Researcher: A leucine surrounded by charged residues sits in a loop of our target, a ribbon-helix-helix domain antitoxin protein, facing an antibody Fv.

The target is: MEKKIKTGEKEVKMVSIKVTEDFLDKFDLSVRYEAGTVLEFDEERAQDVVGRGLAEYAEPELPQG

The starting Fv is: VH: QVQLVQSGAEVKKPGSSVKVSCKASGGSIRGNPVSWVRQAPGQGLEWMGWIVPIYDMTNYAQKFQGRVIITADESSNTAYMELNSLKSEDTAVYYCAKQTGRSSSRNPDDPNYNGYIWGQGTMVTVSS VL: DIVLTQTPLSLPVSLGDQASISCRSSQSTVDSYGSSYVHWYLQKPGQSPKLLIYKVSNRASGVPDRFSGSGSGTDFTLKISRVEAEDLGVYFCSQISEPLITTFGAGTKLELK

Computed backbone of the complex, before any changes:
Amino acid sequence: MEKKIKTGEKEVKMVSIKVTEDFLDKFDLSVRYEAGTVLEFDEERAQDVVGRGLAEYAEPELPQG
Amino acid sequence: QVQLVQSGAEVKKPGSSVKVSCKASGGSIRGNPVSWVRQAPGQGLEWMGWIVPIYDMTNYAQKFQGRVIITADESSNTAYMELNSLKSEDTAVYYCAKQTGRSSSRNPDDPNYNGYIWGQGTMVTVSS
Amino acid sequence: DIVLTQTPLSLPVSLGDQASISCRSSQSTVDSYGSSYVHWYLQKPGQSPKLLIYKVSNRASGVPDRFSGSGSGTDFTLKISRVEAEDLGVYFCSQISEPLITTFGAGTKLELK
């Protein structure tokens, strides 16, 4: 599932991933993503972490009533 | 649980280099920092630097800038520390340590800390 | 760089005594999220350091409640309410600052009188 978010002058496509192995955020090393967490990353970052086996593509979570 | 196993003790001459390995098992090193810390006999702990392997990103303590090279091989789950231009005062036990980083978890029992999981240490002796 | 100053460097005790170790930082240890990543380790002869206290006051798993940590900003204290033989060794404070730079105190040797 693709979600588009405009950030300034460039469209940035956001995708959902599910973390499979703990890793630190590249841009804020104070943030650690734990295995099992569902996140939204831009497409480039998502392709990188999925390609490395740290995450897999996922559906966005829906609210539960 | 992550375990860190380091290469064996080394005896080196002044002016040479040493490269110590740190192999992880029970978990990956690639997403969190691996630090190197040394301890001269009877002395305190001295942080040398870290690597975040997935980003090939390093940060060295100023004292070791220009002499230390920290690397990692993700495929072998191993980090390395190389110290060049060895002097007698470099005689120490060298530890690798994995930092757990800060947690983004909302679990209230998660310690959310940057504490170390330590290797067993590698004695490096520099003598003529 | 942040410097951590531990006092005392040597702390002779009798078993059953209360012990108190100070760690003072040359700069604020409070990070951009309002936390201090000040940790305490115990190192016994021939062993790697072991984590006792993380983030100022939290005991690591398996650490007895006779160990307590306190402090804020630049001033931190480790207390042992009743020293036991297994508590002897060298205690180090550490701090982790952005970006994950670590500094250690010089250590405090807890030893029998």

Numbering is sequential along each chain. How do they meet?

Modeller: All structures and binding outcomes here are computed, not measured. That leucine, target Leu24, lies against heavy-chain Pro33 and shares a backbone hydrogen bond with heavy-chain Gly31. Heavy-chain Trp50 and Met57 and light-chain Leu100 gather around target Leu29.

Researcher: Does binding go up, down or stay flat with heavy-chain arginine 30 to glycine, serine 103 to tyrosine and aspartate 110 to glutamate?

Modeller: Down, in the prediction. Position 30 loses its salt bridge to target Glu21, position 103 loses its hydrogen bond to target Glu34, and the pose shifts. Position 110 no longer crowds that glutamate with a like charge, but this apparently fails to compensate. The start remains the parent, the design we build on.

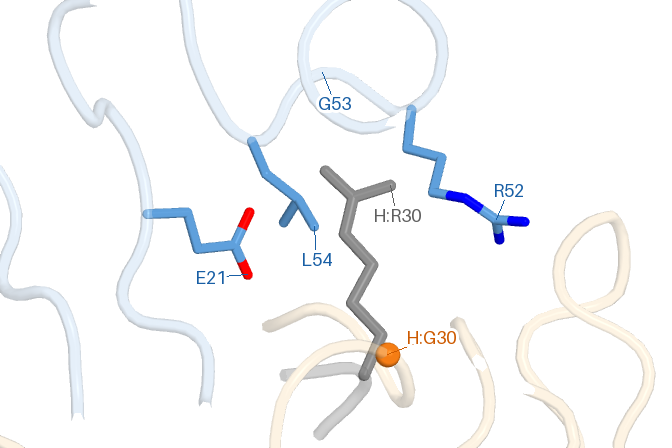
Heavy-chain arginine 30 to glycine, with the old side chain gray, the new residue orange, and target Glu21, Arg52 and Leu54 blue. Each close-up shows one of several predicted models, with close polar atoms joined by dashes; only those that persist from model to model count as bonds in the text.

Researcher: Weaker or stronger: heavy-chain glutamine 99 to tryptophan with asparagine 114 to serine?

Modeller: Weaker, as modelled. Neither CDR-H3 position holds the target steadily before or after, so their contacts don't explain the drop.

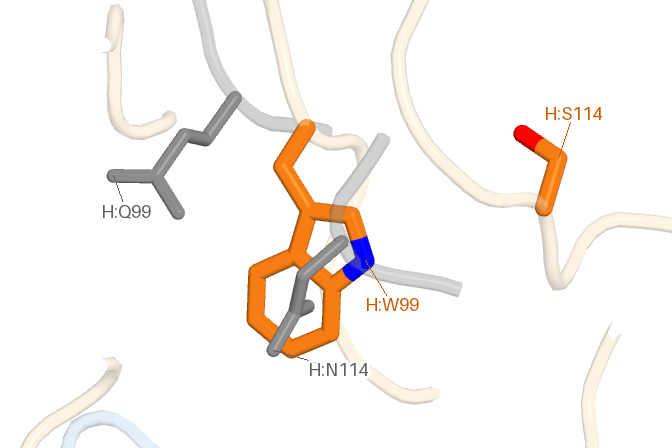
Heavy-chain glutamine 99 to tryptophan and asparagine 114 to serine, with no target residue near enough to draw.

Researcher: Is heavy-chain arginine 30 to serine with serine 104 to alanine harmful or helpful?

Modeller: Neither, apparently, for predicted binding. Position 30 trades its salt bridge for contact with target Leu54. Alanine keeps the backbone pairing with target Arg32, which needs no side chain, and meets target Tyr33. The parent stays.

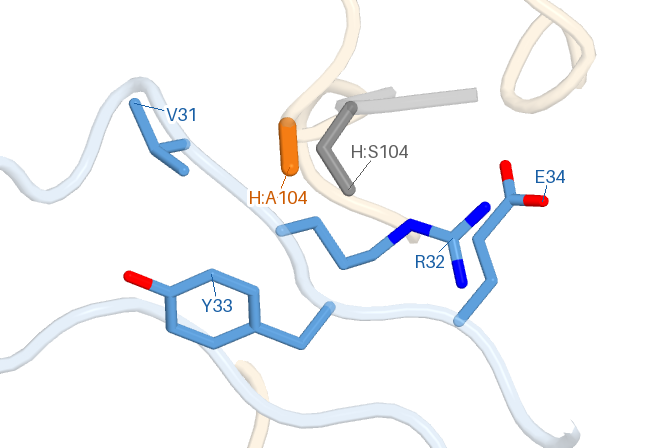
Heavy-chain serine 104 to alanine, beside target Arg32 and Tyr33.

Researcher: Should I prioritize heavy-chain asparagine 32 to leucine and asparagine 114 to serine, with light-chain glutamate 98 to serine?

Modeller: No particular reason; predicted binding is about unchanged. Leucine settles against target Asp22, Phe23, Leu24 and Arg32, a patch asparagine only grazes, while the other two positions stay clear. However, CDR-H3 loses backbone bonds to target Arg32, possibly cancelling a gain.

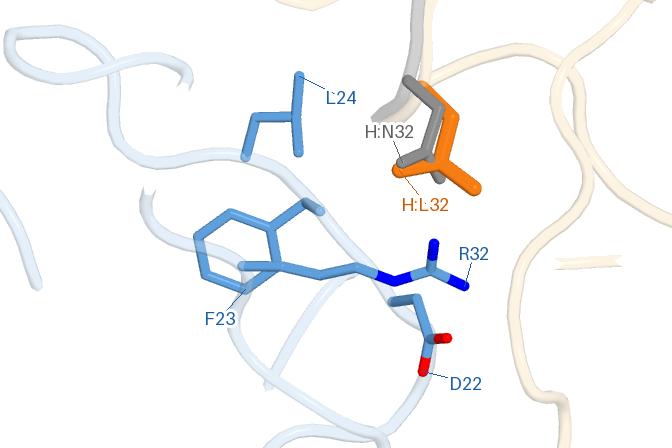
Heavy-chain asparagine 32 to leucine, among target Asp22, Phe23, Leu24 and Arg32.

Researcher: What happens with heavy-chain isoleucine 54 to leucine and aspartate 110 to alanine, plus light-chain leucine 100 to valine?

Modeller: Predicted binding gets much weaker, with no reliable placement of the Fv. In the parent, that isoleucine rests on target Arg52 and Leu54, and the light-chain leucine on target Leu29. Side-chain shape may matter there, but no substitution can be singled out.

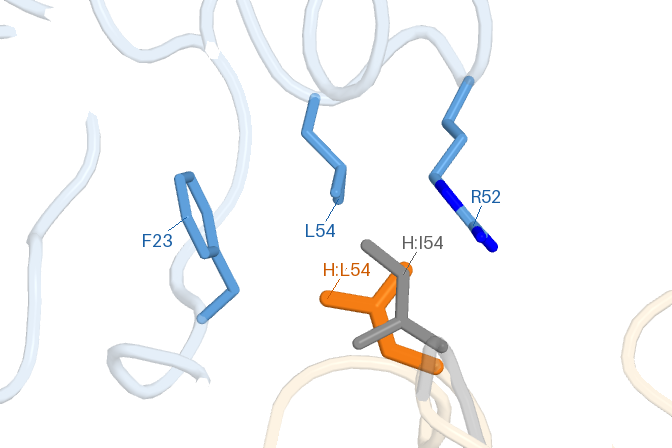
Heavy-chain isoleucine 54 to leucine, near target Phe23, Arg52 and Leu54.

Researcher: Up, down or flat: heavy-chain arginine 30 to isoleucine and asparagine 32 to leucine, with light-chain serine 36 to asparagine?

Modeller: Up, by prediction, and this design becomes the parent. Isoleucine gives up the salt bridge to lie against target Arg52 and Leu54, and leucine again fills the patch around target Phe23. Light-chain Asn36 makes no lasting contact. Added nonpolar packing across CDR-H1 plausibly helps, though the credit belongs to the set.

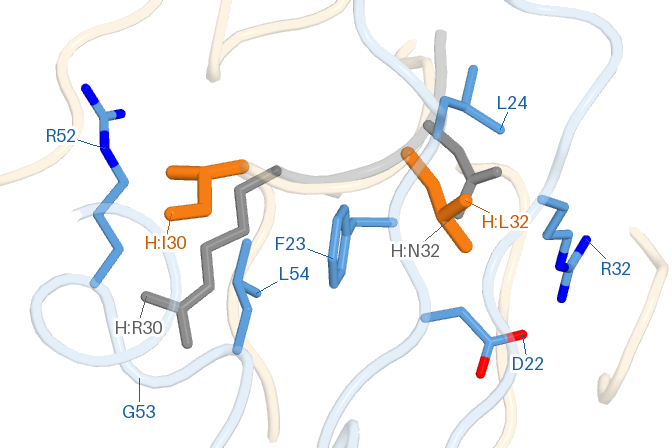
Heavy-chain arginine 30 to isoleucine and asparagine 32 to leucine, with target Phe23, Leu24, Arg52 and Leu54.

Researcher: Weaker or stronger: heavy-chain proline 33 to tyrosine, tyrosine 55 to tryptophan and methionine 57 to aspartate?

Modeller: Neither, as computed. The new tyrosine reaches target Leu29 and bonds to its backbone, but aspartate largely gives up methionine's contact there. Tryptophan keeps the hydrogen bond to target Leu24 and loses the one to Lys26. Gains and losses may balance.

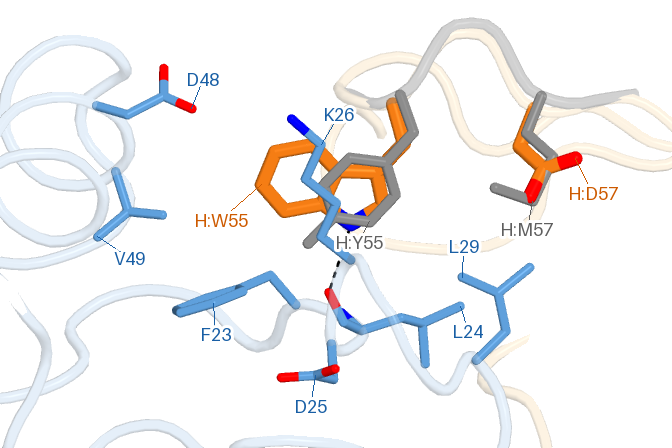
Heavy-chain tyrosine 55 to tryptophan and methionine 57 to aspartate, near target Leu24, Lys26 and Leu29.

Researcher: Is heavy-chain leucine 32 to tryptophan with glycine 101 to tyrosine harmful or helpful?

Modeller: Harmful, the prediction suggests. Tryptophan touches the same residues as leucine, and tyrosine only brushes target Arg32. Heavy-chain Ile30 and Tyr55 each lose some packing, so the extra bulk may displace neighbours.

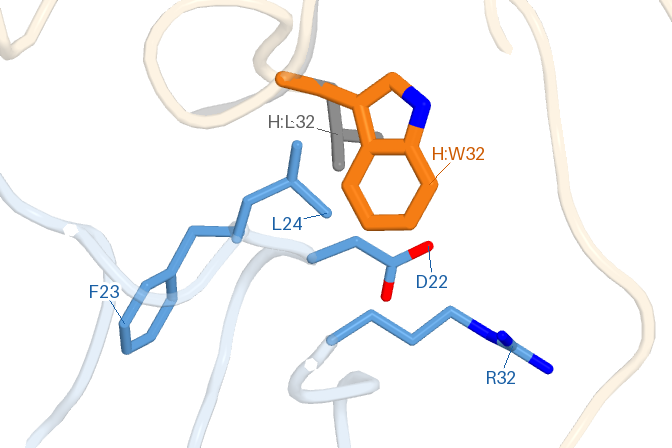
Heavy-chain leucine 32 to tryptophan, among target Asp22, Phe23, Leu24 and Arg32.

Researcher: Should I prioritize heavy-chain glutamine 99 to tryptophan with light-chain threonine 29 to leucine?

Modeller: Yes; predicted binding rises, and both enter the parent. The effect looks indirect, since tryptophan only skims target Leu24 and Arg32 and the leucine has no steady contact. Heavy-chain Arg102 gains a backbone bond to target Asp22 and a salt bridge to target Glu34, which heavy-chain Tyr113 now also touches. The same tryptophan appears in an earlier losing design, so context seems to matter.

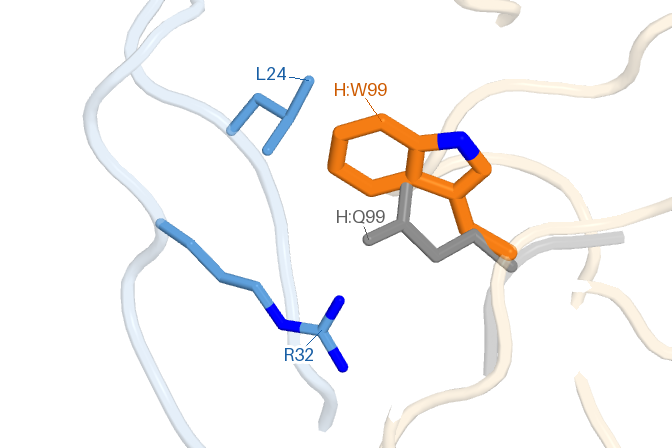
Heavy-chain glutamine 99 to tryptophan, near target Leu24 and Arg32.

Researcher: What happens if we go with heavy-chain isoleucine 30 to serine, arginine 102 to lysine and tyrosine 116 to leucine?

Modeller: Nothing really; predicted binding is roughly unchanged, and the parent stays. Lysine, also positive, preserves the salt bridge and backbone bonds. Serine still touches target Leu54, though not Arg52, and position 116 remains off the interface.

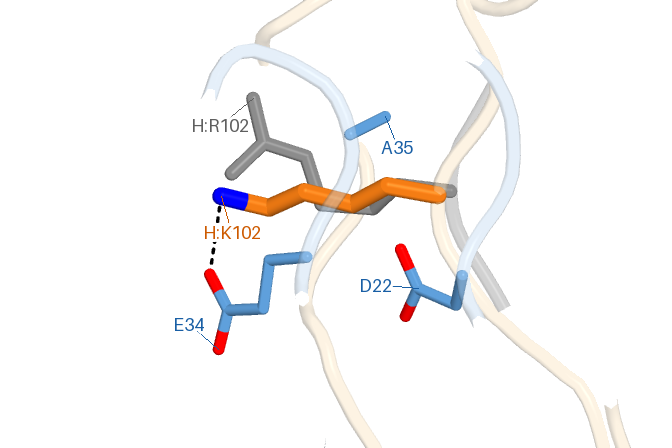
Heavy-chain arginine 102 to lysine, near target Asp22 and Glu34.

Researcher: Up, down or flat: heavy-chain isoleucine 30 to aspartate, proline 33 to methionine and arginine 102 to isoleucine?

Modeller: Down, as modelled. Aspartate leaves target Leu54, a poor partner for a charge, and methionine scarcely reaches target Leu24. The pose shifts, with position 102 pairing with target Ser30 and Arg32 instead of Asp22, and heavy-chain Gly31 losing its backbone bond.

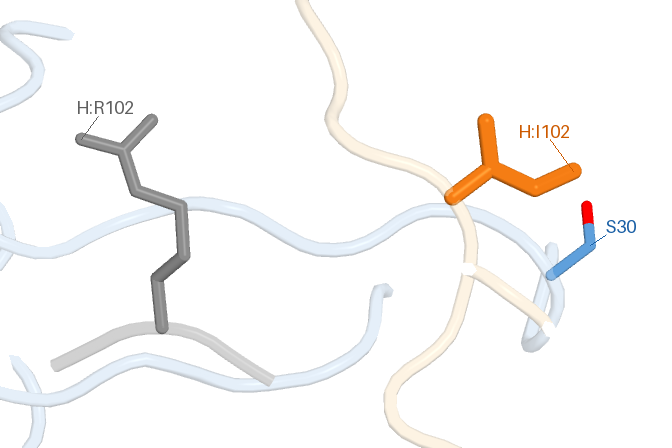
Heavy-chain arginine 102 to isoleucine near target Ser30, with the old binder laid onto the new pose.

Researcher: Weaker or stronger: heavy-chain glycine 31 to alanine, serine 103 to arginine and serine 104 to threonine?

Modeller: Weaker, by prediction. Arginine adds a salt bridge to target Glu21 and threonine adds packing against target Thr20, yet position 31 loses its backbone bond to target Leu24, and heavy-chain Tyr113 releases target Glu34. Glycine may permit a close approach that even a methyl group disturbs.

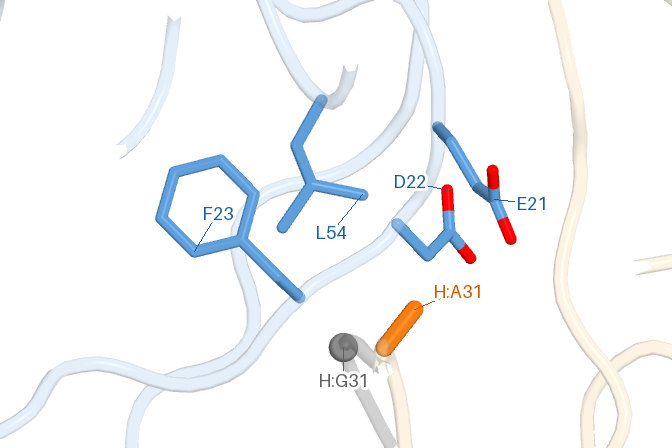
Heavy-chain glycine 31 to alanine, near target Glu21, Asp22 and Phe23.

Researcher: Is heavy-chain leucine 32 to arginine with tyrosine 113 to isoleucine harmful or helpful?

Modeller: Very harmful to predicted binding, and no trustworthy pose emerges. Arginine would bring positive charge beside target Arg32, and isoleucine cannot supply tyrosine's hydrogen bond to target Glu34. Either could contribute.

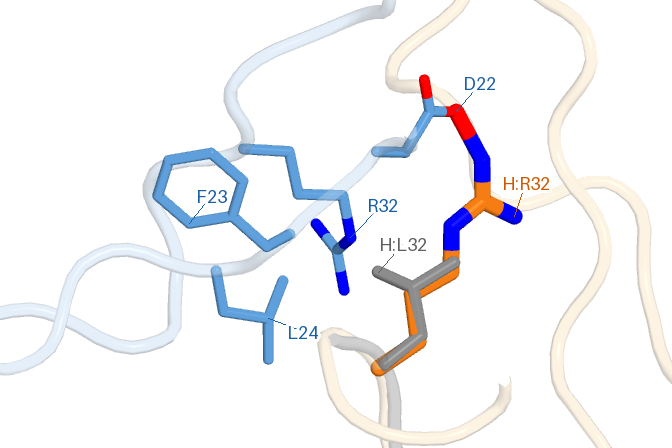
Heavy-chain leucine 32 to arginine, with target Phe23, Leu24 and Arg32.

Researcher: Should I prioritize heavy-chain isoleucine 30 to serine with arginine 102 to glycine?

Modeller: Yes; computed binding rises, making this the parent. Serine keeps contact with target Leu54. Glycine sacrifices the salt bridge but retains the backbone bonds to target Asp22, and heavy-chain Trp99 now rests on target Leu24. The serine also appears in two neutral designs, which hints, without proof, that glycine lets CDR-H3 sit better.

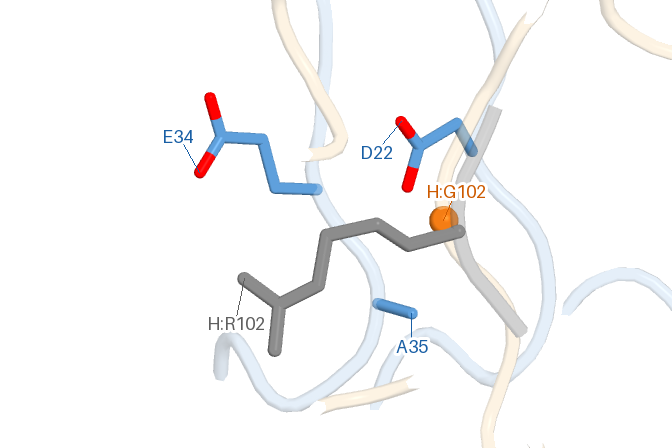
Heavy-chain arginine 102 to glycine, near target Asp22 and Glu34.

Researcher: What happens with heavy-chain serine 30 to alanine and serine 103 to arginine?

Modeller: Predicted binding gets weaker. Alanine still meets target Leu54, but the pose shifts as arginine forms a salt bridge to target Asp28. CDR-H3 loses its backbone pairing with target Thr20 and Asp22, perhaps a greater cost than the new bonds repay.

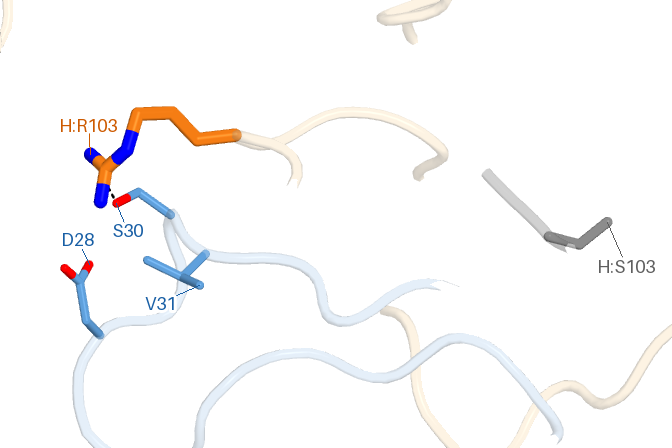
Heavy-chain serine 103 to arginine near target Asp28 and Ser30, with the old binder laid onto the new pose.

Researcher: Up, down or flat: heavy-chain glycine 31 to arginine, tyrosine 55 to phenylalanine and asparagine 107 to proline?

Modeller: Sharply down in the prediction, with no dependable pose to inspect. Arginine may crowd the backbone contact at target Leu24, and phenylalanine lacks the hydroxyl for bonding to the target backbone at Leu24 and Lys26. Position 107 has no stable contact in the parent, though proline could reshape its loop.

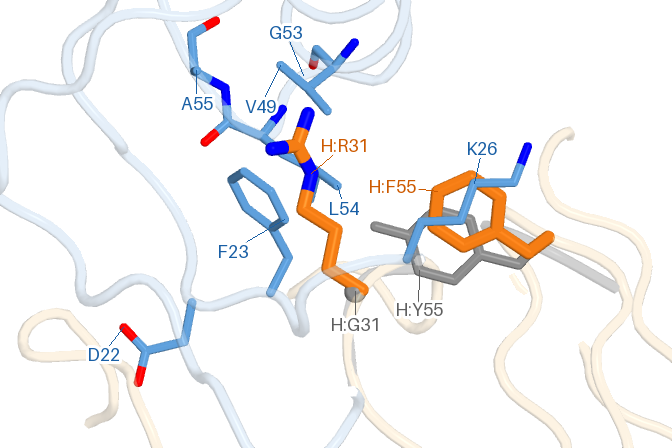
Heavy-chain tyrosine 55 to phenylalanine and glycine 31 to arginine, laid onto the parent's pose near target Phe23, Lys26 and Leu54.

Researcher: Weaker or stronger: heavy-chain leucine 32 to asparagine with glycine 102 to arginine?

Modeller: Much weaker, as modelled. Both restore starting residues. Asparagine replaces leucine's broad packing with a hydrogen bond to the backbone of target Asp22, while position 102 loses its own bonds to that residue. The two loops may support each other here.

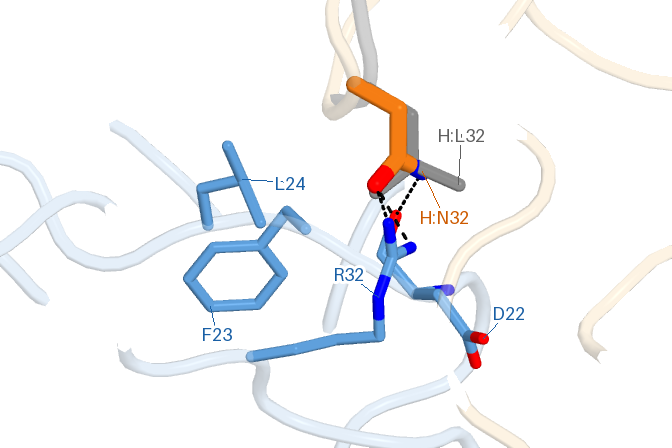
Heavy-chain leucine 32 to asparagine, among target Asp22, Phe23, Leu24 and Arg32.

Researcher: Is heavy-chain glycine 31 to tyrosine with asparagine 114 to tryptophan harmful or helpful?

Modeller: Very harmful, by prediction. Tyrosine leans on target Glu21 and Leu54, but the backbone bond to target Leu24 disappears and the pose moves. Tryptophan also forfeits asparagine's hydrogen bond to target Arg32, so the blame may be shared.

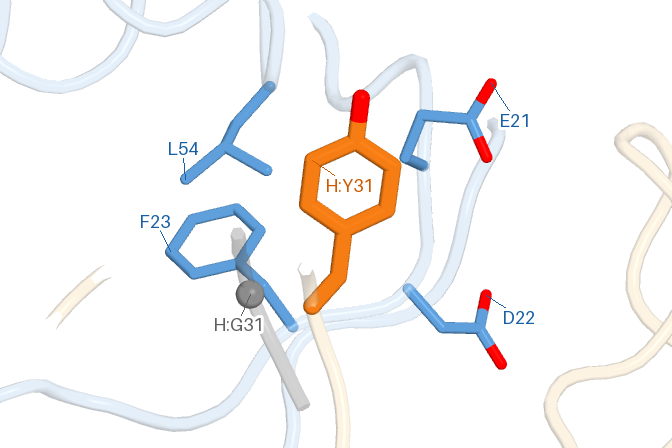
Heavy-chain glycine 31 to tyrosine, near target Glu21 and Leu54.

Researcher: Which design is best overall?

Modeller: The one carrying heavy-chain Ser30, Leu32, Trp99 and Gly102 with light-chain Leu29 and Asn36. It is predicted to bind far better than the start, with a confidently modelled interface.

Its sequence is: VH: QVQLVQSGAEVKKPGSSVKVSCKASGGSISGLPVSWVRQAPGQGLEWMGWIVPIYDMTNYAQKFQGRVIITADESSNTAYMELNSLKSEDTAVYYCAKWTGGSSSRNPDDPNYNGYIWGQGTMVTVSS VL: DIVLTQTPLSLPVSLGDQASISCRSSQSLVDSYGSNYVHWYLQKPGQSPKLLIYKVSNRASGVPDRFSGSGSGTDFTLKISRVEAEDLGVYFCSQISEPLITTFGAGTKLELK

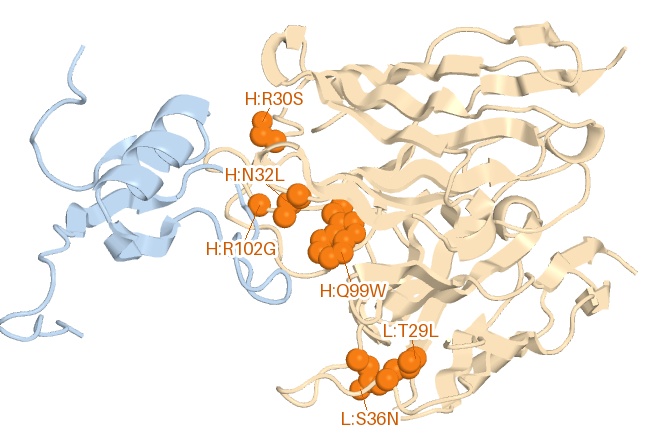
The whole final complex, target pale blue and binder pale orange, with side chains that differ from the start as orange spheres.

Researcher: What does this target want from a binder?

Modeller: The predictions favor backbone pairing along its loop, with small residues, heavy-chain Gly31, Gly102 and Ser104, meeting target Leu24, Asp22 and Thr20 respectively. They also favor nonpolar cover: heavy-chain Leu32, Pro33 and Trp99 around target Leu24, heavy-chain Trp50 and Met57 with light-chain Leu100 around target Leu29, and heavy-chain Ile54 against target Arg52. At heavy-chain position 30, serine suffices to reach target Leu54.

Polar contacts complete the site: heavy-chain Tyr55 bonds to the target backbone, while heavy-chain Glu74, Asn112 and Asn114 engage target Arg52, Glu34 and Arg32.

The substitutions come in groups, so individual preferences are inferences. Still, the predictions argue against replacing heavy-chain Gly31, swapping heavy-chain Leu32 for something polar or much bulkier, or gaining salt bridges at the expense of backbone pairing.